Shaping a nanobody against an acidic face of a bacterial Smr/MutS family protein

An acidic protein surface poses a chemical dilemma. Its carboxylates are well solvated by water, so a binder must cover the greasy patches between them without leaving buried charges unpaired. The surface here belonged to a bacterial Smr/MutS family protein, and the binder was a nanobody.

Target sequence: MDDYFDDPVPIEINGILDLHHFSPKDVKHLIGDYINECRKAGIYELRIIHGKGTGALRRTVHSLLNKSSKVRSFHLADETRGSWGATIVNLKR

Starting nanobody: QVQLVESGGGLVQPGGSLRLSCAASGITFFISYMGWYRQAPGKQRELVARSILSDNTKYADSVKGRFTISRDNDKSTVYLQMNSLKPEDTAVYYCNIRRIFRSSGSEYDSWGQGTQVTVSS

Residues are numbered sequentially along each chain, without an antibody numbering scheme. All structures and effects were computed, and none was measured by experiment.

The site comprised an acidic loop running from target F5 to I13, a loop bearing F22, and a helical stretch from K25 to E37. The nanobody's CDR1 lay against the helix, its CDR2 reached target D6, D7, K25 and D26, and its CDR3 paired backbone to backbone with target I11 and I13. Each trial altered the template, meaning the best design so far, and replacements were carried forward only where stated.

In the first trial, F101Y/S103Y appeared to impair predicted binding. Binder F101 had nestled among target I11, I13, L30, D33, Y34 and E37, while binder S103 only grazed target I13. The variant had no reliable pose, so a buried hydroxyl at 101 or excess bulk at 103 remained only possible causes.

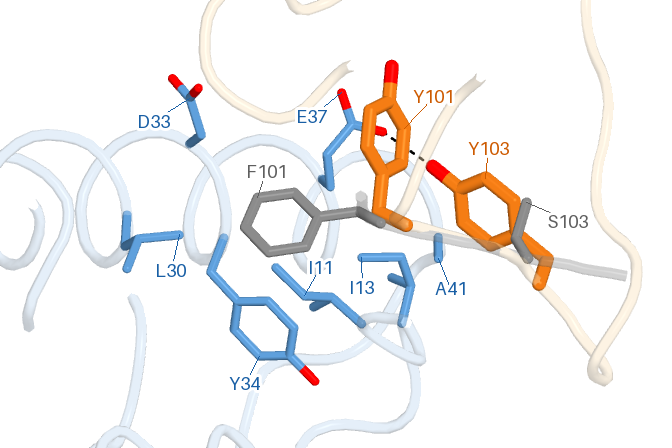
F101Y/S103Y near target I11, I13, L30 and Y34, with old side chains in gray, new ones in orange and target residues in blue. Dashes in these pictures mark polar contacts in a single prediction; the description keeps to bonds found in a majority of the models.

The predicted effect of I31V/R50N on binding was neutral. The shorter valine kept target H29 and D33 but lost L30, and asparagine gave up the salt bridge from binder R50 to target D7. That ion pair was apparently dispensable, or offset by new packing of binder L53 on target D26.

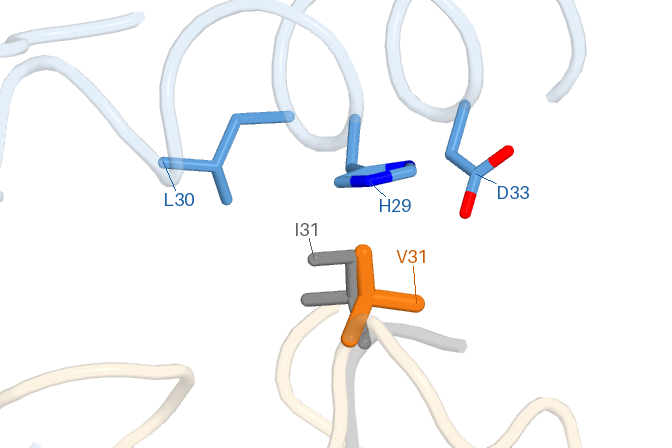
I31V beside target H29, L30 and D33.

With F30W/I52V/F101L/D109G, the modelled complex seemed about as tightly bound. Leucine at 101 lost target I13, L30 and E37, but binder W30 gained target H29 and binder V52 gained target P8, perhaps in compensation. Position 109 stayed out of contact.

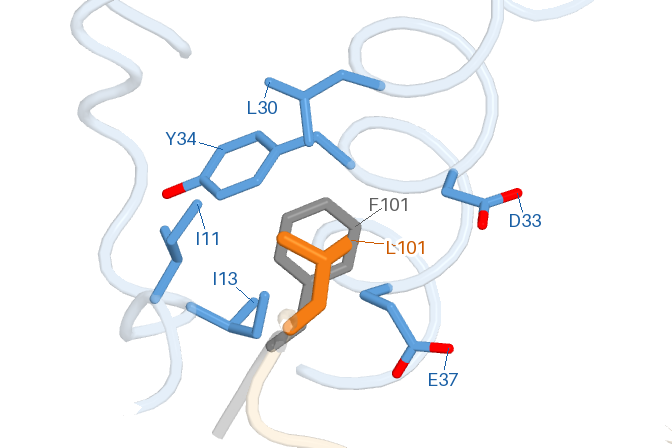
F101L among target I11, I13, L30 and Y34.

S54T/D109G appeared to leave predicted binding about the same. Threonine preserved the serine's hydrogen bond to target D26 and added packing and a backbone bond there, while binder R50 lost its bridge to target D7. A small hydroxyl side chain seemed to suit this carboxylate in either form.

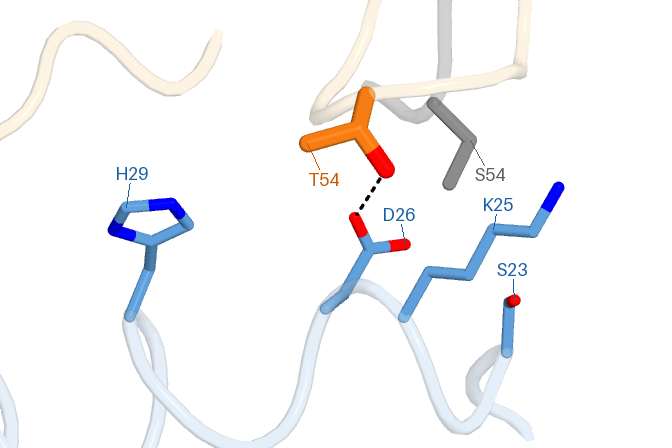
S54T near target K25 and D26.

The computed effect of I31T/I100P/F101L/S106G was negative, and no dependable pose emerged. Binder I100 had shared a backbone hydrogen bond with target I11. Proline lacks an amide hydrogen and could have disrupted that pairing, although the four replacements could not be separated.

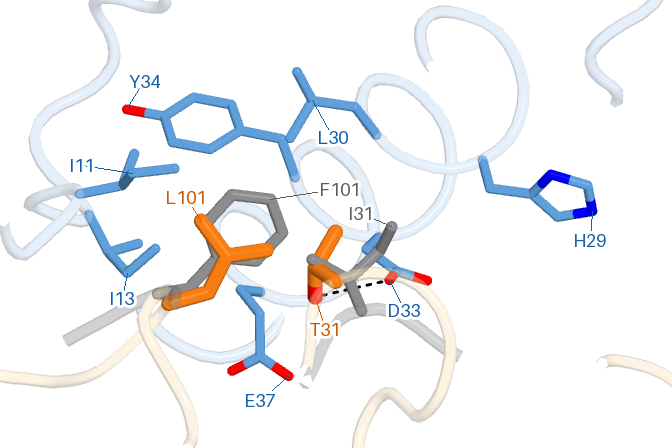
F101L and I31T with target I11, I13, H29, L30 and D33.

With I52F/I100L, the predicted complex seemed more tightly bound, and this became the template. Binder I52 had scarcely reached target D7, whereas phenylalanine lay against target F22 in a shifted pose. Binder L100 let go of target F22 but retained its packing and backbone bond with I11. The pair plausibly gave the target's ring an aromatic partner while preserving the backbone pairing.

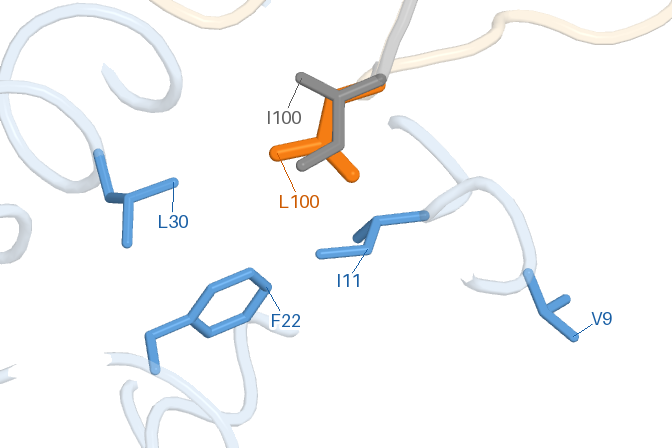
I100L near target V9, I11 and F22.

S54D/K58N appeared to weaken predicted binding. Aspartate lost the serine's hydrogen bond to target D26, and asparagine traded the lysine's salt bridges with target D3 and D6 for packing on F5. Both replacements made the binder more negative, probably a poor match for this acidic surface.

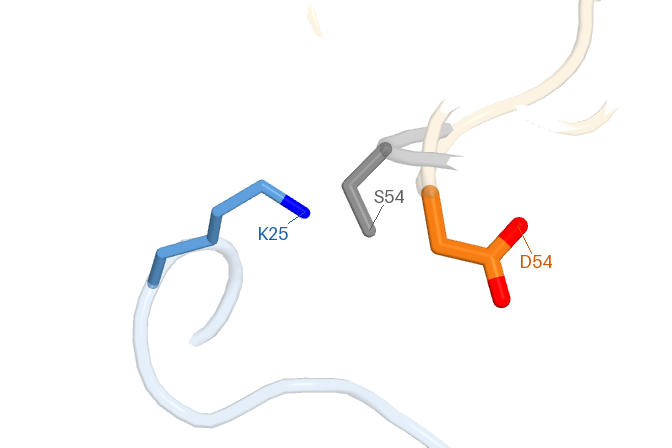
S54D near target K25, with the old binder laid onto the new pose.

The modelled effect of L53H/S104Y was negative. Binder L53 had covered target F22 and D26, but the more polar histidine kept only D26. Tyrosine at 104 found no steady partner where serine had brushed target E12, so its bulk added no packing.

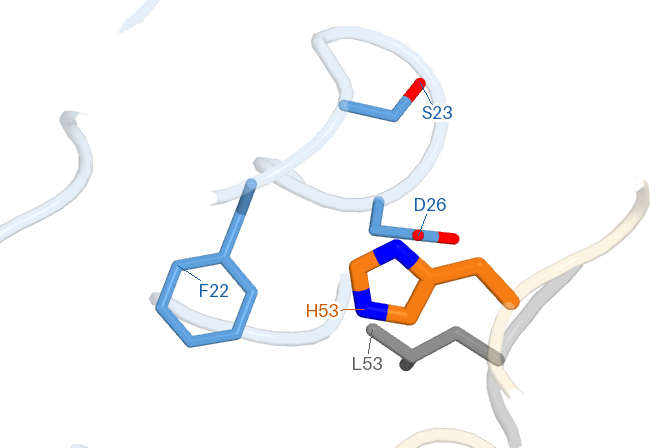
L53H beside target F22, S23 and D26.

With F30M/F101L/Y108N/D109N, the computed complex seemed more loosely bound. Methionine still touched target H29, and positions 108 and 109 made no lasting contact. Leucine at 101, however, lost target I13, L17 and E37, and in the shifted pose binder R102 lost its backbone bond to target I13. An underfilled pocket may have contributed, though leucine had been tolerated in an earlier combination.

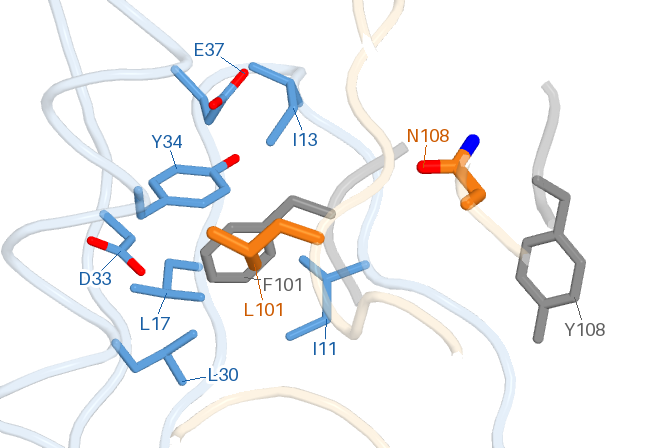
F101L and Y108N, with target I11, I13, L17, L30 and Y34.

I31V/L53G appeared to have little effect on predicted binding. Valine held target H29 and D33 and also reached L30, while glycine gave up target F22 and nearly all contact with D26. The leucine's packing was therefore probably not essential, and its loss alone could hardly explain the histidine trial.

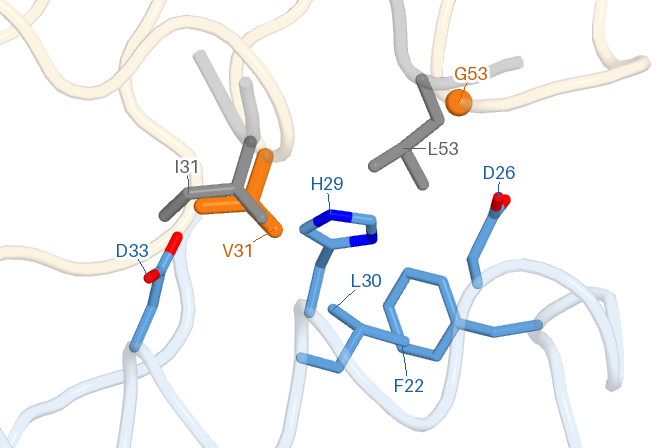
I31V/L53G with target F22, D26, H29, L30 and D33.

The predicted effect of T28S/F30I was positive, and both replacements entered the template. Serine, like threonine, only skimmed the helix, and isoleucine rested on target H29 as phenylalanine had. Elsewhere, binder I31 gained target L30 and binder L47 gained target F5, suggesting that smaller CDR1 side chains let the nanobody settle more closely.

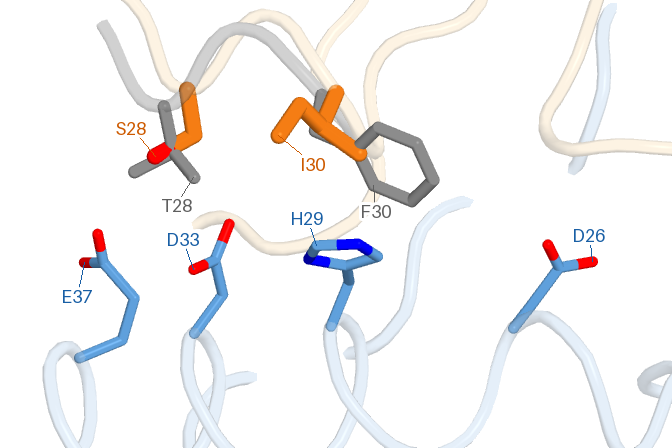
T28S/F30I along target D26, H29, D33 and E37.

With I31N/Y108L, the modelled complex seemed more loosely bound. Asparagine kept target D33 but lost H29 and L30, and binder F101 slipped away from target L17. Leucine at 108 newly touched target P10, which apparently did not repay the lost nonpolar packing.

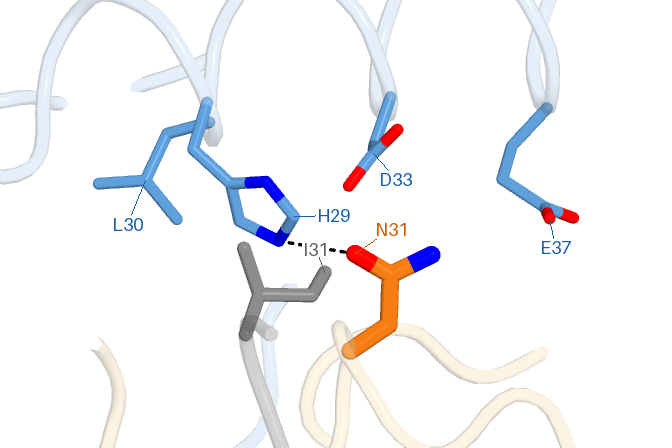
I31N near target H29, L30, D33 and E37.

I30S/I31D appeared to impair predicted binding greatly. Both new residues hydrogen-bonded to target H29 where the isoleucines had packed on it, but binder D31 lost target L30 and sat close to the like charge of target D33. Binder F101 also lost target L17 and L30. Repulsion and poorer burial probably outweighed the new bonds.

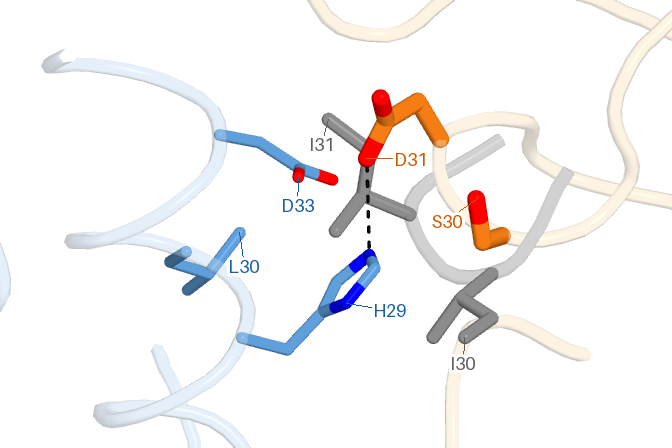
I30S/I31D facing target H29, L30 and D33.

The computed effect of I31T/R98Q/S104P/D109E was positive, and all four were carried forward. Threonine, branched like isoleucine, maintained the packing on target H29, L30 and D33 and added a hydrogen bond to D33. Glutamine at 98 exchanged a salt bridge with target D7 for packing on P8, proline at 104 came to rest on target E12, and binder E109 made no steady contact. Threonine suited the mixed chemistry of its site, but no single replacement could be credited.

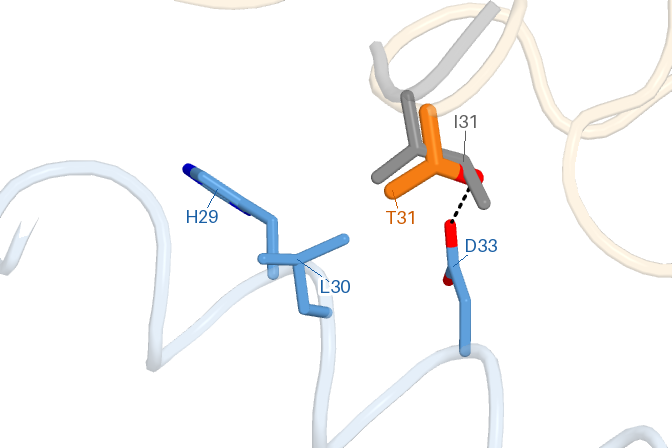
I31T against target H29, L30 and D33.

With I30V/F52Y, the predicted complex seemed far more loosely bound. Valine still met target H29, but tyrosine left target F22 and hydrogen-bonded to the backbone of D6, while binder R50 lost target P8. The hydroxyl may have drawn the ring away from its aromatic partner, although valine could have shared the blame.

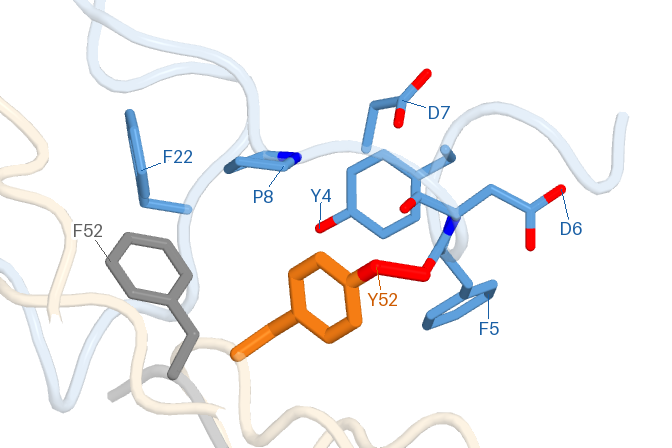
F52Y with target D6, D7, P8 and F22.

S54R/F101N appeared to weaken predicted binding severely, leaving no trustworthy pose. Arginine removed the small hydroxyl that had bonded to target D26, and asparagine put a short polar group where phenylalanine had filled a largely hydrophobic pocket. Either could have unseated the binder.

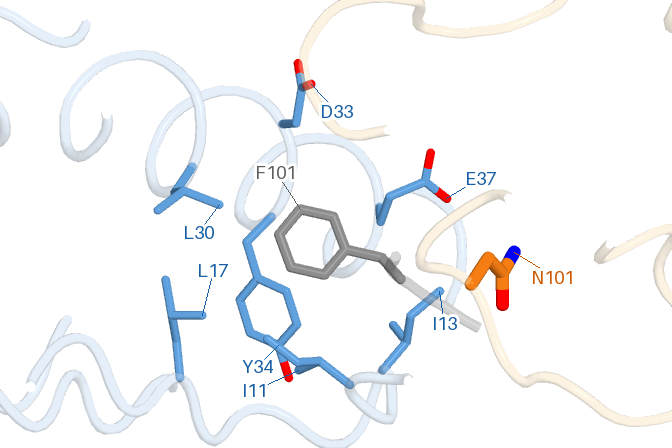
F101N among target I11, I13, L17, L30 and Y34, with the variant laid onto the earlier design's pose.

The modelled effect of S28R/I30L/S32N/Y33R was negative. Binder R33 kept the tyrosine's contact with target P8 and added a salt bridge to D7, while the other three replacements changed their contacts little. Binder F52, however, moved from target F22 to P8, and binder L53 lost target L30. An extra ion pair apparently could not make up for this displaced packing.

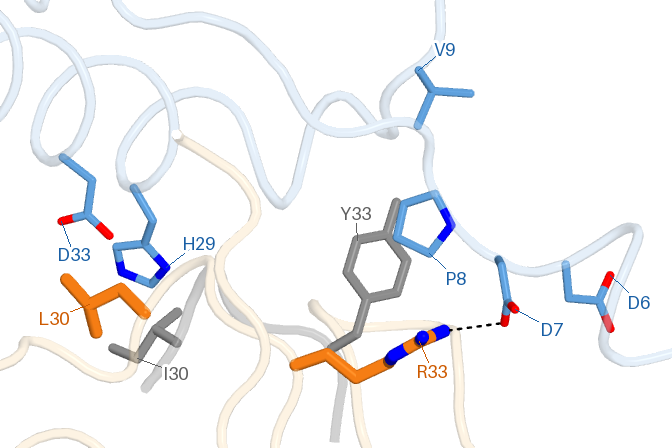
Y33R and I30L with target D7, P8, H29 and D33.

With I30S/K58F/F101W/P104I, the computed complex seemed much more loosely bound. Serine still touched target H29, and tryptophan reached the same pocket residues as phenylalanine, yet binder R102 lost its backbone bond to target I13, perhaps displaced by the larger ring. Binder F58 also traded the salt bridge with target D6 for packing on F5, and binder I104 lost target E12.

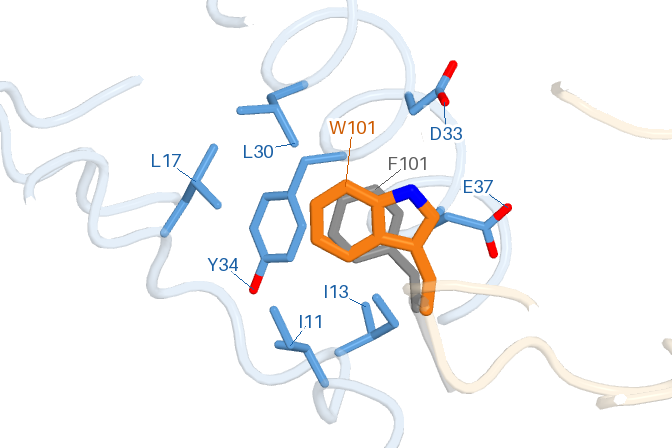
F101W among target I11, I13, L17, L30 and Y34.

L53Y/R102V appeared to impair predicted binding greatly. Valine retained the arginine's packing on target P10 and backbone bonds to I11 and I13, but removed a positive charge near E12. Tyrosine abandoned target F22 and D26 to hydrogen-bond with H29 and D33, and binder I30 and T31 both lost target H29. The bulky ring probably crowded CDR1 off the helix.

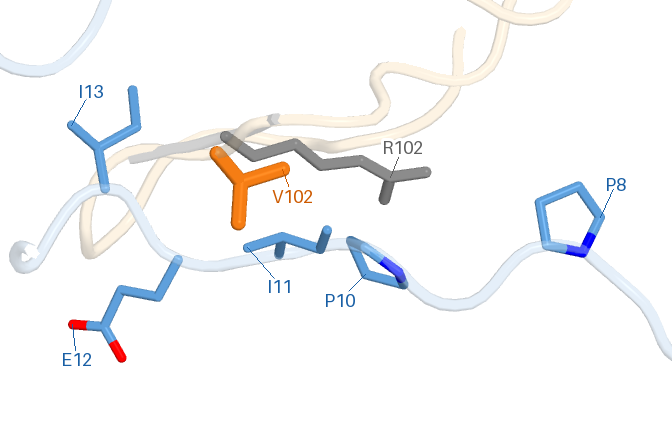
R102V along target P10, I11, E12 and I13.

The best design overall carried T28S/F30I/I31T/I52F/R98Q/I100L/S104P/D109E. It was predicted to bind far better than the starting nanobody, and its interface was modelled with confidence.

Final nanobody: QVQLVESGGGLVQPGGSLRLSCAASGISFITSYMGWYRQAPGKQRELVARSFLSDNTKYADSVKGRFTISRDNDKSTVYLQMNSLKPEDTAVYYCNIQRLFRSPGSEYESWGQGTQVTVSS

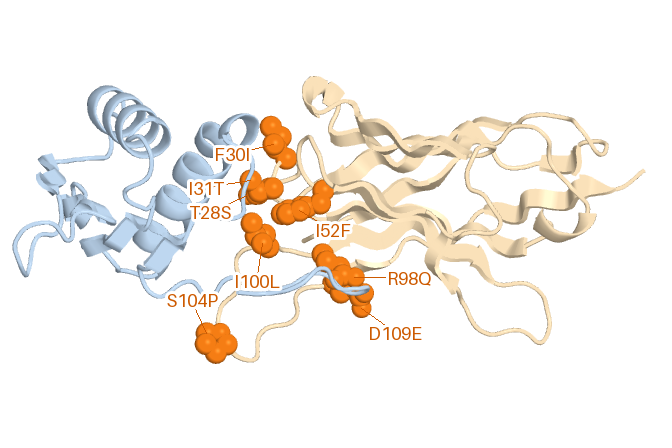
The whole final complex, with the target in pale blue, the binder in pale orange and side chains that differ from the start as orange spheres.

The predictions favored a binder anchored by phenylalanine at 101, in the pocket around target I11, I13, L17, L30 and Y34, with positions 100 and 102 free to pair with the target's backbone. They favored phenylalanine at 52 against target F22, isoleucine at 30 against target H29, and a compact branched residue at 31, where threonine could both pack and bond to target D33. Around this core, they favored a small hydroxyl at 54 for target D26 and lysine at 58 for target D6, whereas individual salt bridges to target D7 seemed expendable.

Since every trial combined replacements, the warnings were inferences. The predictions disfavored designs with acids at binder positions 31 or 54, proline at 100, polar or oversized residues at 101, tyrosine at 52, or polar rings at 53. Even on this acidic surface, new polar bonds were seldom predicted to help when they came at the expense of packing.